# Reading a nanobody interface on a GGDEF domain

The target is the GGDEF domain of a protein from Candidatus Symbiobacter mobilis. The site is a largely hydrophobic face built from beta strands, with some polar and acidic side chains, and the binder is a 117-residue nanobody.

Target sequence: MYGALMLLDLDHFKPLNDQYGHAVGDLLLIEVADRLRASVREVDTVARLGGDEFVVTLASLHEDAATSVGQARTIADKILDALSRPYMLTPDMRAPQCIQHHCSASIGVAVFSVAPTACV

Starting nanobody: QVQLVESGGGLVQAGGSLRLSCAASGITSIILFMAWYRQDPGKQRALVARIIIGDTIKYDDSVKGRFTISRDNAKNTVHLQMNSLKPEDTAVYYCNAFILEDLRQYWGQGTQVTVSS

Predicted complex (target, then binder):
């Protein structure tokens, strides 16, 4: 049985913080997390490591390594597509304007075998 | 219980080298990655280098070409070879591991690296 580890970095996150402040950066991070969770199953894990880094773990992909790599790639592509859509960031509902931001991510993917220890 | 113990820090002159080591004990599952972070006074910990399962490696841009991370899976140990050290490399360096069993990050106590000019 195989799982996958995905490590994600947001491109250009620091410039957003520098231009609009940390409150806007936090809004982006929240939206990114929401999109990540929407892109994976309930049994999968999305967590933030800190800064602009996220980890996604995919549980129980497949018994076959090659099939599992294909499944992980499909999910990674789905994630990249979801994160590439524009962000509409509104720091305050009375704010004079909505901030439109475009963000991409770099994803590192590692498929790993869960040893068939089947330990209970 | 999982424990990470760093060693190899110290004082070195600019241009010198240090080798940091981190041994993980109490591991009952797969270590998905091990990493080194640094912390400057008053700042959050920042990634220096990470090696993930399957031996993919990421370095912070400021250390590429000077630092090398490596992993000894038989000993659950990660190393950071730090060459061509600069005064700005002075920081507390922390070992970090992410483990499949509980999907948590674990941290060592830190080791001081001081680079004098």
């Amino acid at each position: 049985m195989y799982g996958a580890l995905m490590l994600l970095d947001l491109d250009h996150f620091k410039p957003l913080n520098d231009q609009y402040g940390h409150a806007v950066g936090d809004l982006l991070l929240i939206e990114v997390a929401d999109r990540l969770r929407a892109s994976v199953r309930e049994v999968d894990t999305v967590a933030r490591l800190g800064g602009d880094e996220f980890v996604v773990t995919l549980a129980s992909l497949h018994e076959d390594a090659a099939t599992s790599v294909g499944q992980a790639r499909t999910i990674a592509d789905k994630i990249l597509d979801a994160l590439s859509r524009p962000y509409m960031l509104t720091p305050d509902m009375r704010a004079p304007q909505c901030i439109q931001h475009h963000c991409s991510a770099s994803i590192g993917v590692a498929v790993f075998s869960v040893a068939p220890t089947a330990c209970v | 219980q999982v424990q990470l113990v760093e060693s190899g820090g110290g004082l070195v002159q600019a241009g010198g080298s240090l080798r940091l080591s981190c041994a993980a004990s109490g591991i009952t599952s797969i270590i998905l990655f091990m990493a080194w972070y640094r912390q400057d006074p008053g700042k959050q910990r920042a990634l220096v280098a990470r090696i993930i399962i399957g031996d993919t490696i990421k370095y912070d841009d400021s250390v590429k070409g000077r630092f090398t991370i490596s992993r000894d899976n038989a000993k659950n140990t990660v190393h950071l070879q730090m060459n061509s050290l600069k005064p700005e490399d002075t920081a507390v360096y922390y070992c970090n591991a992410f483990i499949l069993e509980d999907l948590r990050q674990y941290w060592g106590q830190g080791t001081q690296v001081t680079v004098s000019s």

Every structure and binding effect here is computed, not measured. Residues are numbered sequentially along each chain, with no antibody numbering scheme. Each mutant is made from, and compared with, the best design so far, called the reference.

## I30V, I53A, K58R and F98I

Q: Binder I30 grazes target F112 and S113, I53 rests on target F112, K58 pairs with target D9 and E53, and F98 lies on target V55. What happens when all four change?

A: The predicted loss is large, and no reliable pose emerges. Three hydrophobic side chains shrink at once, which may strip away too much packing, but no single substitution can be blamed.

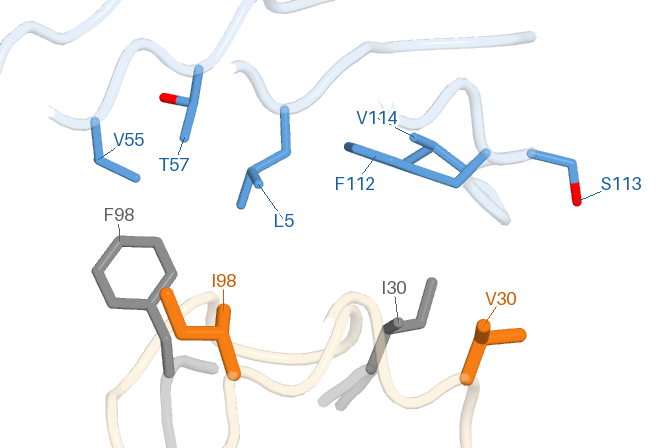
F98I and I30V near target L5, V55 and F112, with old side chains gray, new ones orange and target residues blue. In every panel, a dashed line is a polar contact in that particular model; the text goes by what most predictions agree on, which may be fewer bonds.

## R50N, I53Y, L100M and L103A

Q: Binder R50 touches target L7 and forms a salt bridge with target E53. I53 and L100 meet target F112, while L103 covers target T45 and T57. How does this mutant fare?

A: It ranks far worse, with its placement uncertain. Losing the charge at 50 is one plausible cause among several.

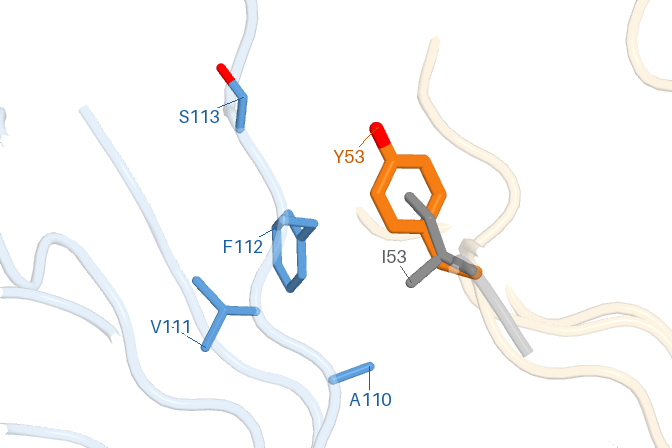
I53Y laid onto the earlier design's pose, near target A110, V111 and F112.

## G54D

Q: Binder G54, in CDR2, has no lasting contact with the target. What does aspartate do here?

A: Predicted binding is improved, and this mutant becomes the reference. D54 lies against target A110. No salt bridge appears, so the benefit may come from added contact or a less flexible loop.

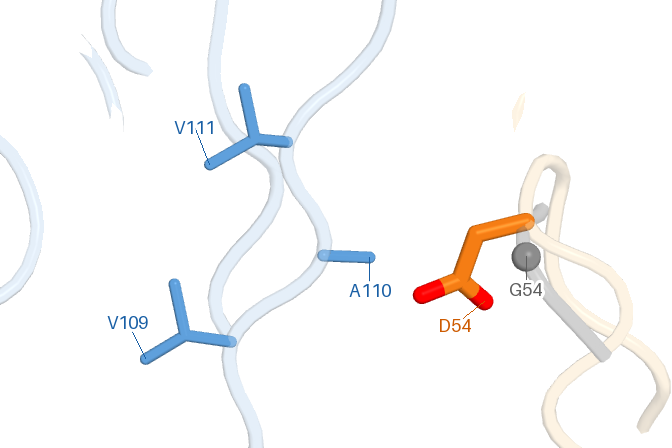
G54D beside target V109, A110 and V111.

## L100Y

Q: Binder L100, in CDR3, leans on target F112. How does an aromatic ring compare?

A: Predicted binding is essentially unchanged, so the reference stays. Y100 touches target F112 and V114, and binder K58 gains a salt bridge with target E53. However, binder I52 loses target L7 and F98 loses target L49, so the changes may cancel.

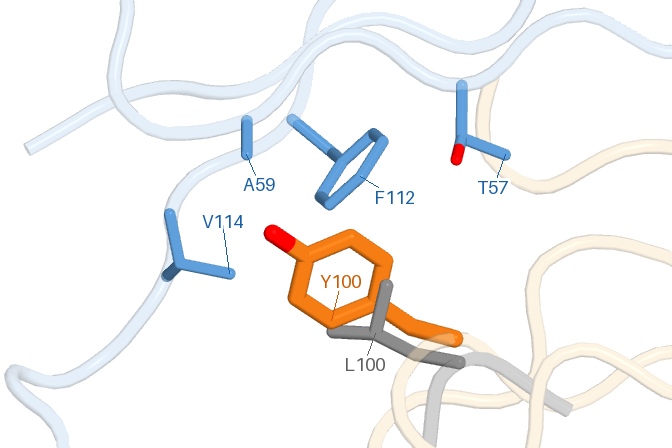
L100Y near target T57, F112 and V114.

## D55G and L103Q

Q: Binder D55 makes no consistent target contact, and L103 sits on target T45 and T57. What follows from these substitutions?

A: The result is a predicted gain, and both are carried forward. Q103 hydrogen-bonds to both threonines and still packs against target T45. An amide suits their hydroxyl groups, which probably helps, although G55 could contribute without touching the target.

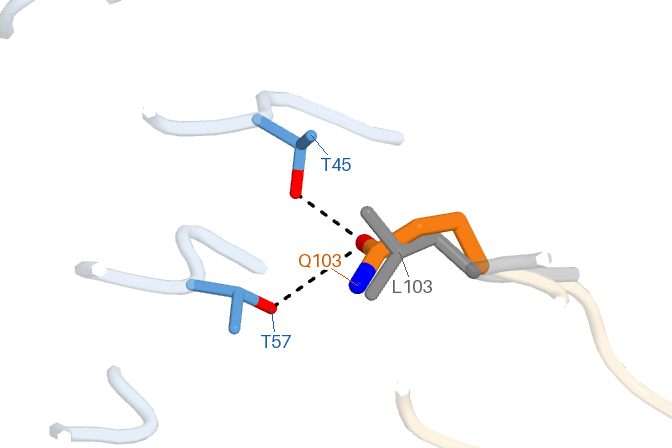
L103Q beside target T45 and T57.

## T56S, I57T, L100R and Q103G

Q: Binder T56 and I57 have no stable target contacts, L100 touches target F112, and Q103 bonds to target T45 and T57. Where does this mutant rank?

A: It ranks about level, and the reference stands. R100 reaches target F112 and V114, while G103 only brushes target T45 and A47. The hydrogen bonds at 103 are evidently dispensable here, perhaps because other substitutions compensate.

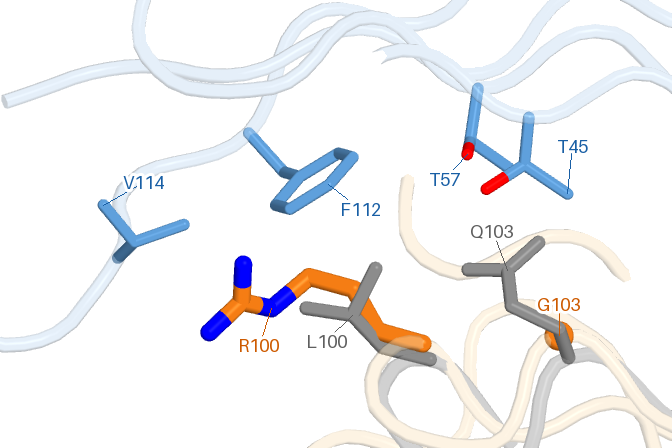
L100R and Q103G with target T45, T57, F112 and V114.

## L32I and F33Y

Q: In CDR1, binder L32 contacts target L5 and F112, and F33 contacts target L49. What do closely related side chains do?

A: Predicted binding is sharply reduced, with no dependable pose. Isoleucine branches nearer the backbone and tyrosine adds a hydroxyl, so either might fit poorly on this hydrophobic surface.

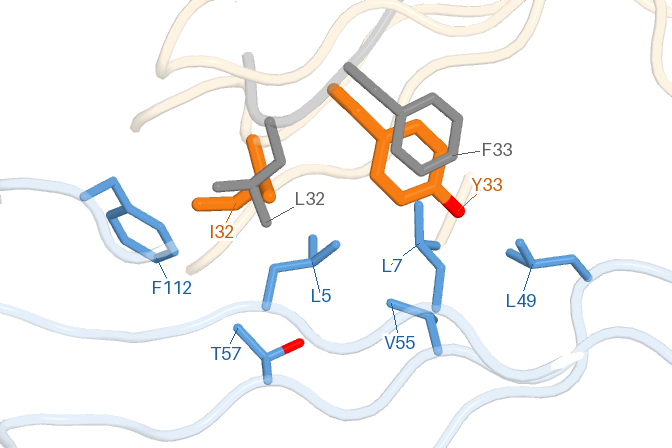
F33Y and L32I among target L5, L7, L49 and F112.

## R50Y

Q: Binder R50, in CDR2, forms a salt bridge with target E53. What is the effect of tyrosine?

A: This mutant ranks far worse and cannot be placed with confidence. Tyrosine offers bulk but no positive charge, suggesting that the ion pair helps anchor the nanobody.

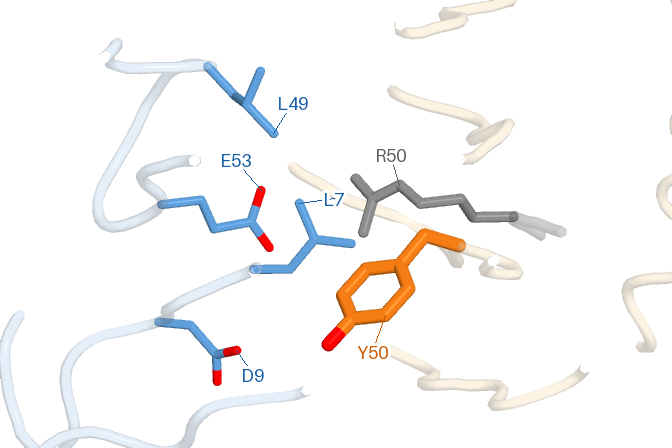
R50Y near target L7, D9 and E53.

## I52L

Q: Binder I52 rests against target L7. Does its isomer behave differently?

A: Predicted binding hardly moves, and the reference is kept. L52 touches target L5, L7 and A110, but this wider reach brings no clear advantage. Either aliphatic shape seems to fit.

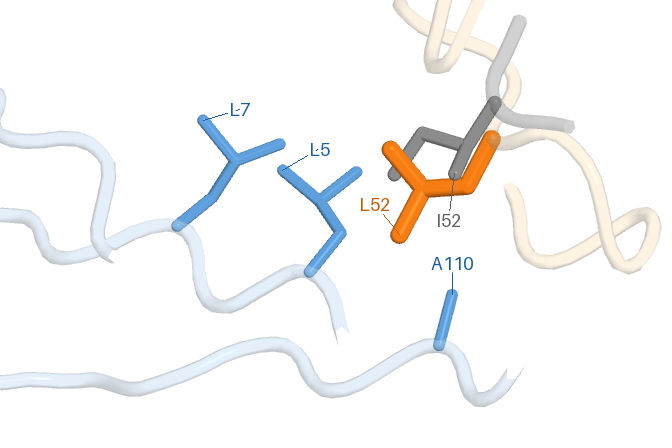
I52L beside target L5, L7 and A110.

## T56S

Q: Binder T56 has no persistent target contact. What does removing its methyl group do?

A: The ranking is about the same, leaving the reference in place. S56 also stays clear of the target, which probably explains the indifference.

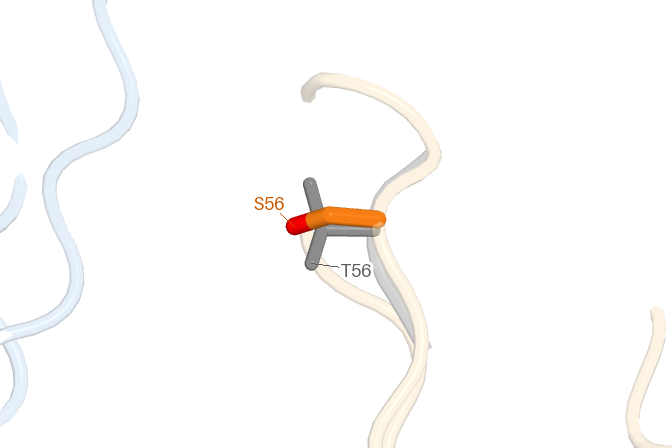
T56S, with no target residue close enough to be drawn.

## I52L, T56S, K58S and L100Y

Q: Binder I52 touches target L7, T56 has no regular partner, K58 pairs with target D9, and L100 meets target F112. How do these substitutions work together?

A: The mutant is predicted to bind more tightly and becomes the reference, carrying all four. L52 contacts target L5 and A110, Y100 spans target T57 and F112, and neither serine holds a contact. Binder I30 now packs against target F112, and R50 against target L7.

Three of these substitutions are neutral alone, but K58S is never isolated, so the gain may reflect it or the combination. Better packing may outweigh the lost salt bridge.

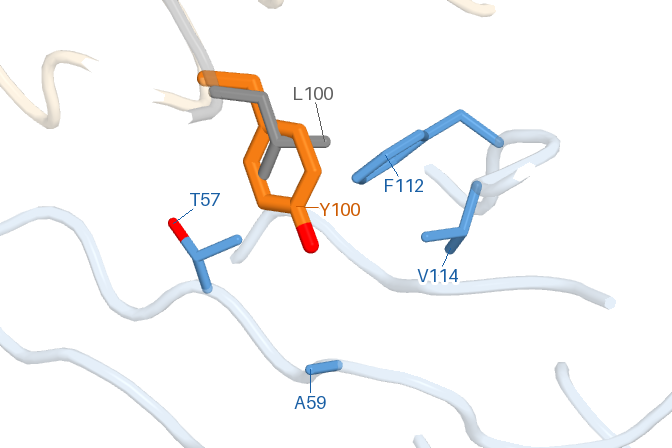
L100Y with target T57, A59, F112 and V114.

## I30V, L32E, R50K and D54N

Q: Binder I30 touches target F112, L32 meets target L5 and F112, R50 engages target L7 and E53, and D54 lies on target A110. What is predicted for this set?

A: A large loss is predicted, without a credible pose. Burying a glutamate at 32 between hydrophobic residues would be costly, though the other substitutions may share responsibility.

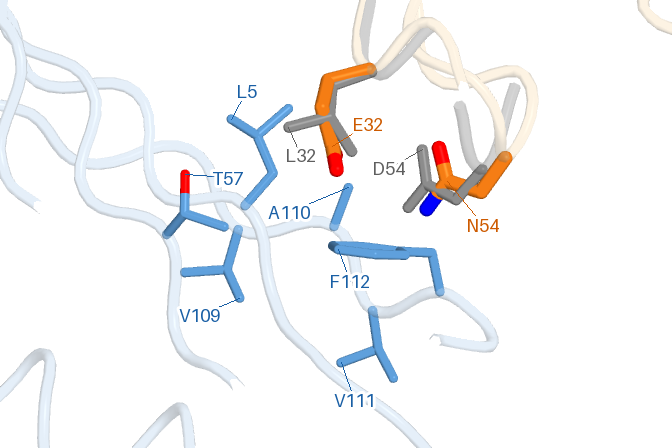
D54N and L32E laid onto the earlier design's pose, near target L5, A110 and F112.

## R50S

Q: Binder R50 lies along target L7 and pairs with target E53. How does a small polar residue compare?

A: Predicted binding is greatly reduced, and the pose is unresolved. Serine lacks both reach and charge. Together with R50Y, this suggests the position needs a long, positive side chain.

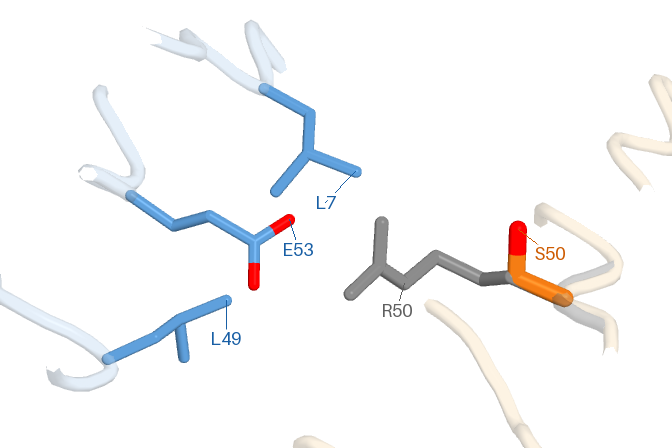
R50S laid onto the earlier design's pose, near target L7, L49 and E53.

## L52F and Q103L

Q: Binder L52 contacts target L5 and A110, while Q103 hydrogen-bonds to target T45 and T57. What comes of making these positions aromatic and aliphatic, respectively?

A: The mutant ranks far worse. F52 touches target L5 and L7 but leaves A110, and L103 keeps only packing on target T45. Crowding by the ring and the missing hydrogen bonds could both matter.

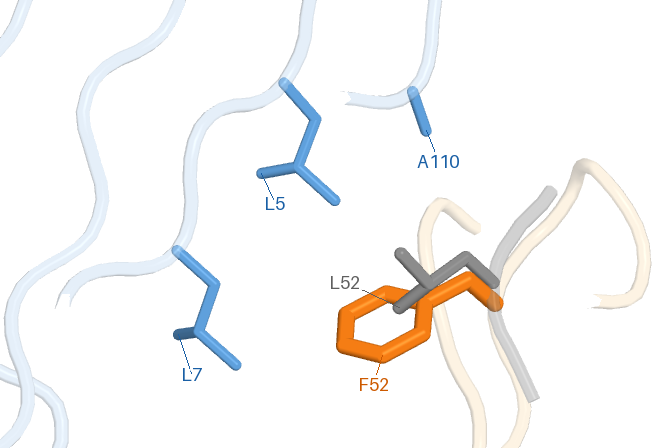
L52F near target L5, L7 and A110.

## Q103Y

Q: Binder Q103 bonds to target T45 and T57 and packs against T45. What happens with tyrosine?

A: It is predicted to bind more weakly. Y103 covers both threonines but hydrogen-bonds to neither. The rigid ring probably cannot position its hydroxyl as glutamine positions its amide.

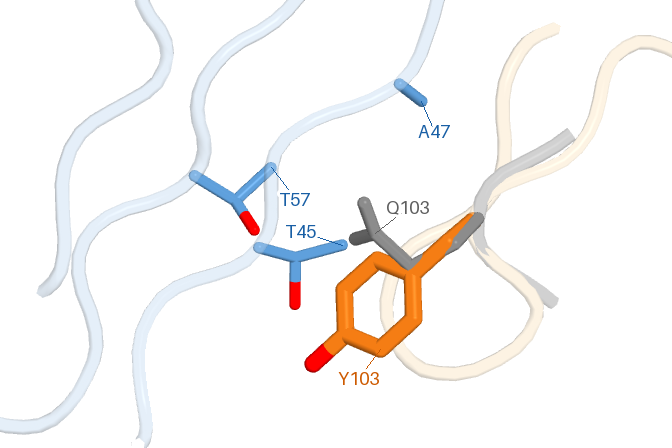
Q103Y with target T45, A47 and T57.

## Y100R

Q: Binder Y100 lies across target T57 and F112. What does arginine bring?

A: The outcome is a predicted loss. R100 hydrogen-bonds to the backbone of target A59 and touches target F112 and V114. Its position no longer packs on target T57, however, and binder I30 loses target F112. Arginine is tolerated in an earlier combination, so the cost may be specific to this reference's packing.

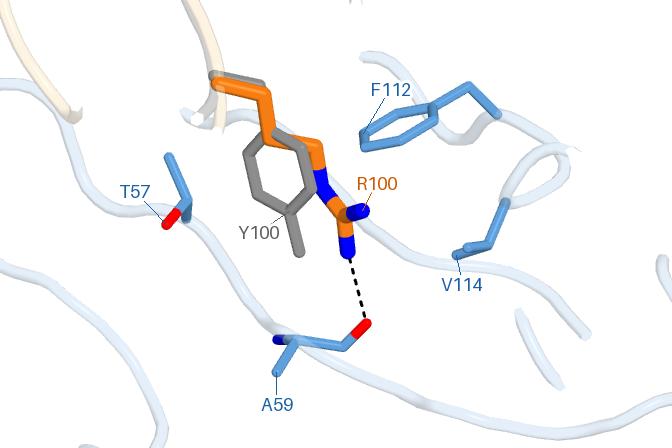
Y100R near target T57, A59, F112 and V114.

## L32I and F98W

Q: Binder L32 meets target L5 and F112, and F98, in CDR3, covers target L49 and V55. How does this pair rank?

A: It ranks far worse. I32 keeps the same partners, and W98 adds target L5 and A47. Yet binder I30, Y100 and Q103 lose packing on target F112, T57 and T45, respectively. The larger ring may prop the interface apart, although L32I appears in another heavy predicted loss too.

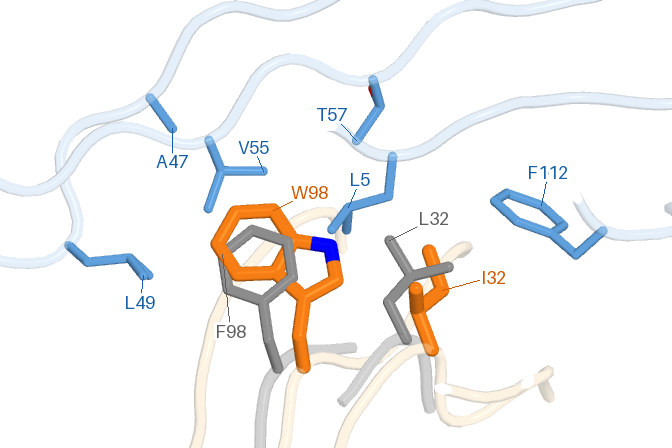
F98W and L32I among target L5, A47, L49, V55 and F112.

## F33P and F98Y

Q: Binder F33 contacts target L5 and L49, while F98 contacts target L49 and V55. What do proline and tyrosine do?

A: Predicted binding falls steeply, and the pose shifts. P33 retains only target L5 and Y98 only target V55, while binder Q103 loses both hydrogen bonds. Proline may distort the backbone as well as removing an aromatic surface.

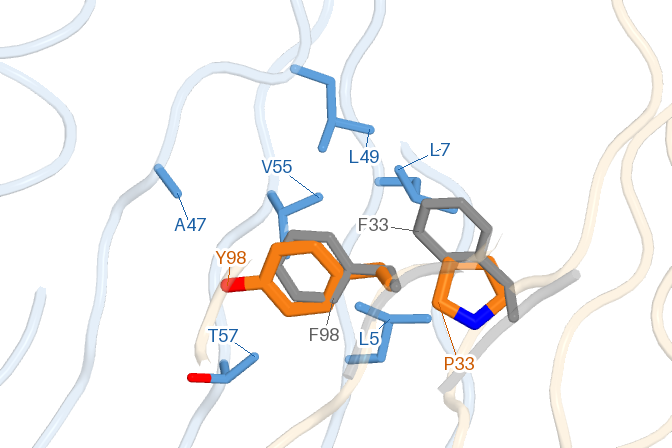
F98Y and F33P near target L5, L7, L49 and V55.

## R50K and F98Y

Q: Binder R50 engages target L7 and E53, and F98 rests on target L49 and V55. What is the effect of these conservative substitutions?

A: Predicted binding is reduced. K50 and Y98 keep all those contacts, including the salt bridge, so the contacts alone do not explain the result.

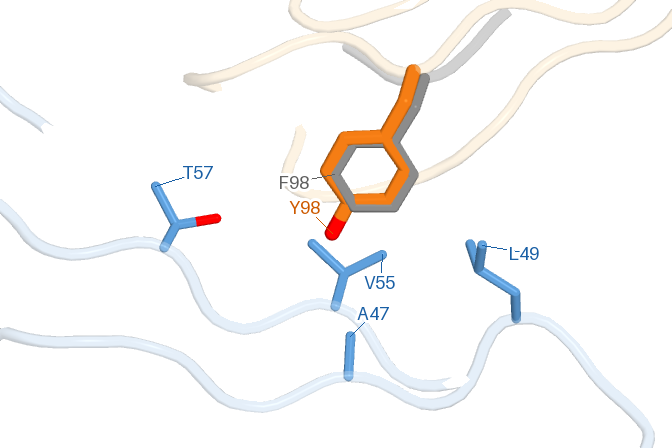
F98Y beside target A47, L49 and V55.

## What this target wants from a binder

The best design carries I52L, G54D, D55G, T56S, K58S, L100Y and L103Q. It ranks far better than the start, with a confidently predicted interface.

Final nanobody: QVQLVESGGGLVQAGGSLRLSCAASGITSIILFMAWYRQDPGKQRALVARILIDGSISYDDSVKGRFTISRDNAKNTVHLQMNSLKPEDTAVYYCNAFIYEDQRQYWGQGTQVTVSS

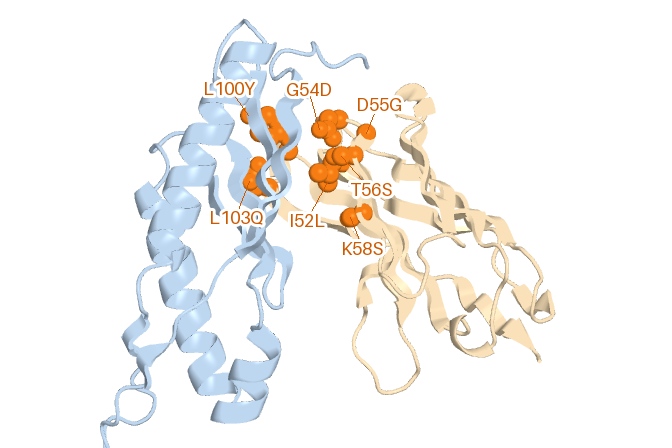
The whole final complex, with the target pale blue, the binder pale orange and side chains that differ from the start as orange spheres.

The predictions favor hydrophobic coverage of the target's strands. Binder I30, L32, I53 and Y100 gather around target F112, while L32, F33 and L52 cover target L5, and F33 and F98 cover target L49. Position 52 accepts leucine or isoleucine. Phenylalanine at 33 and 98 and leucine at 32 look safest, though their replacements are tested only in combinations.

Among the polar positions, the predictions favor arginine at binder 50 facing target E53, aspartate at 54 against target A110, and glutamine at 103 between target T45 and T57. Binder Q105 also hydrogen-bonds to the backbone of target L49. Small residues are accepted at binder 55, 56 and 58.

The predictions argue against removing the charge at 50 and, in the final design, against tyrosine at 103 or arginine at 100. Extra bulk at 52 or 98 and a charge at 32 also warrant caution, since each appears in a mutant that ranks far worse.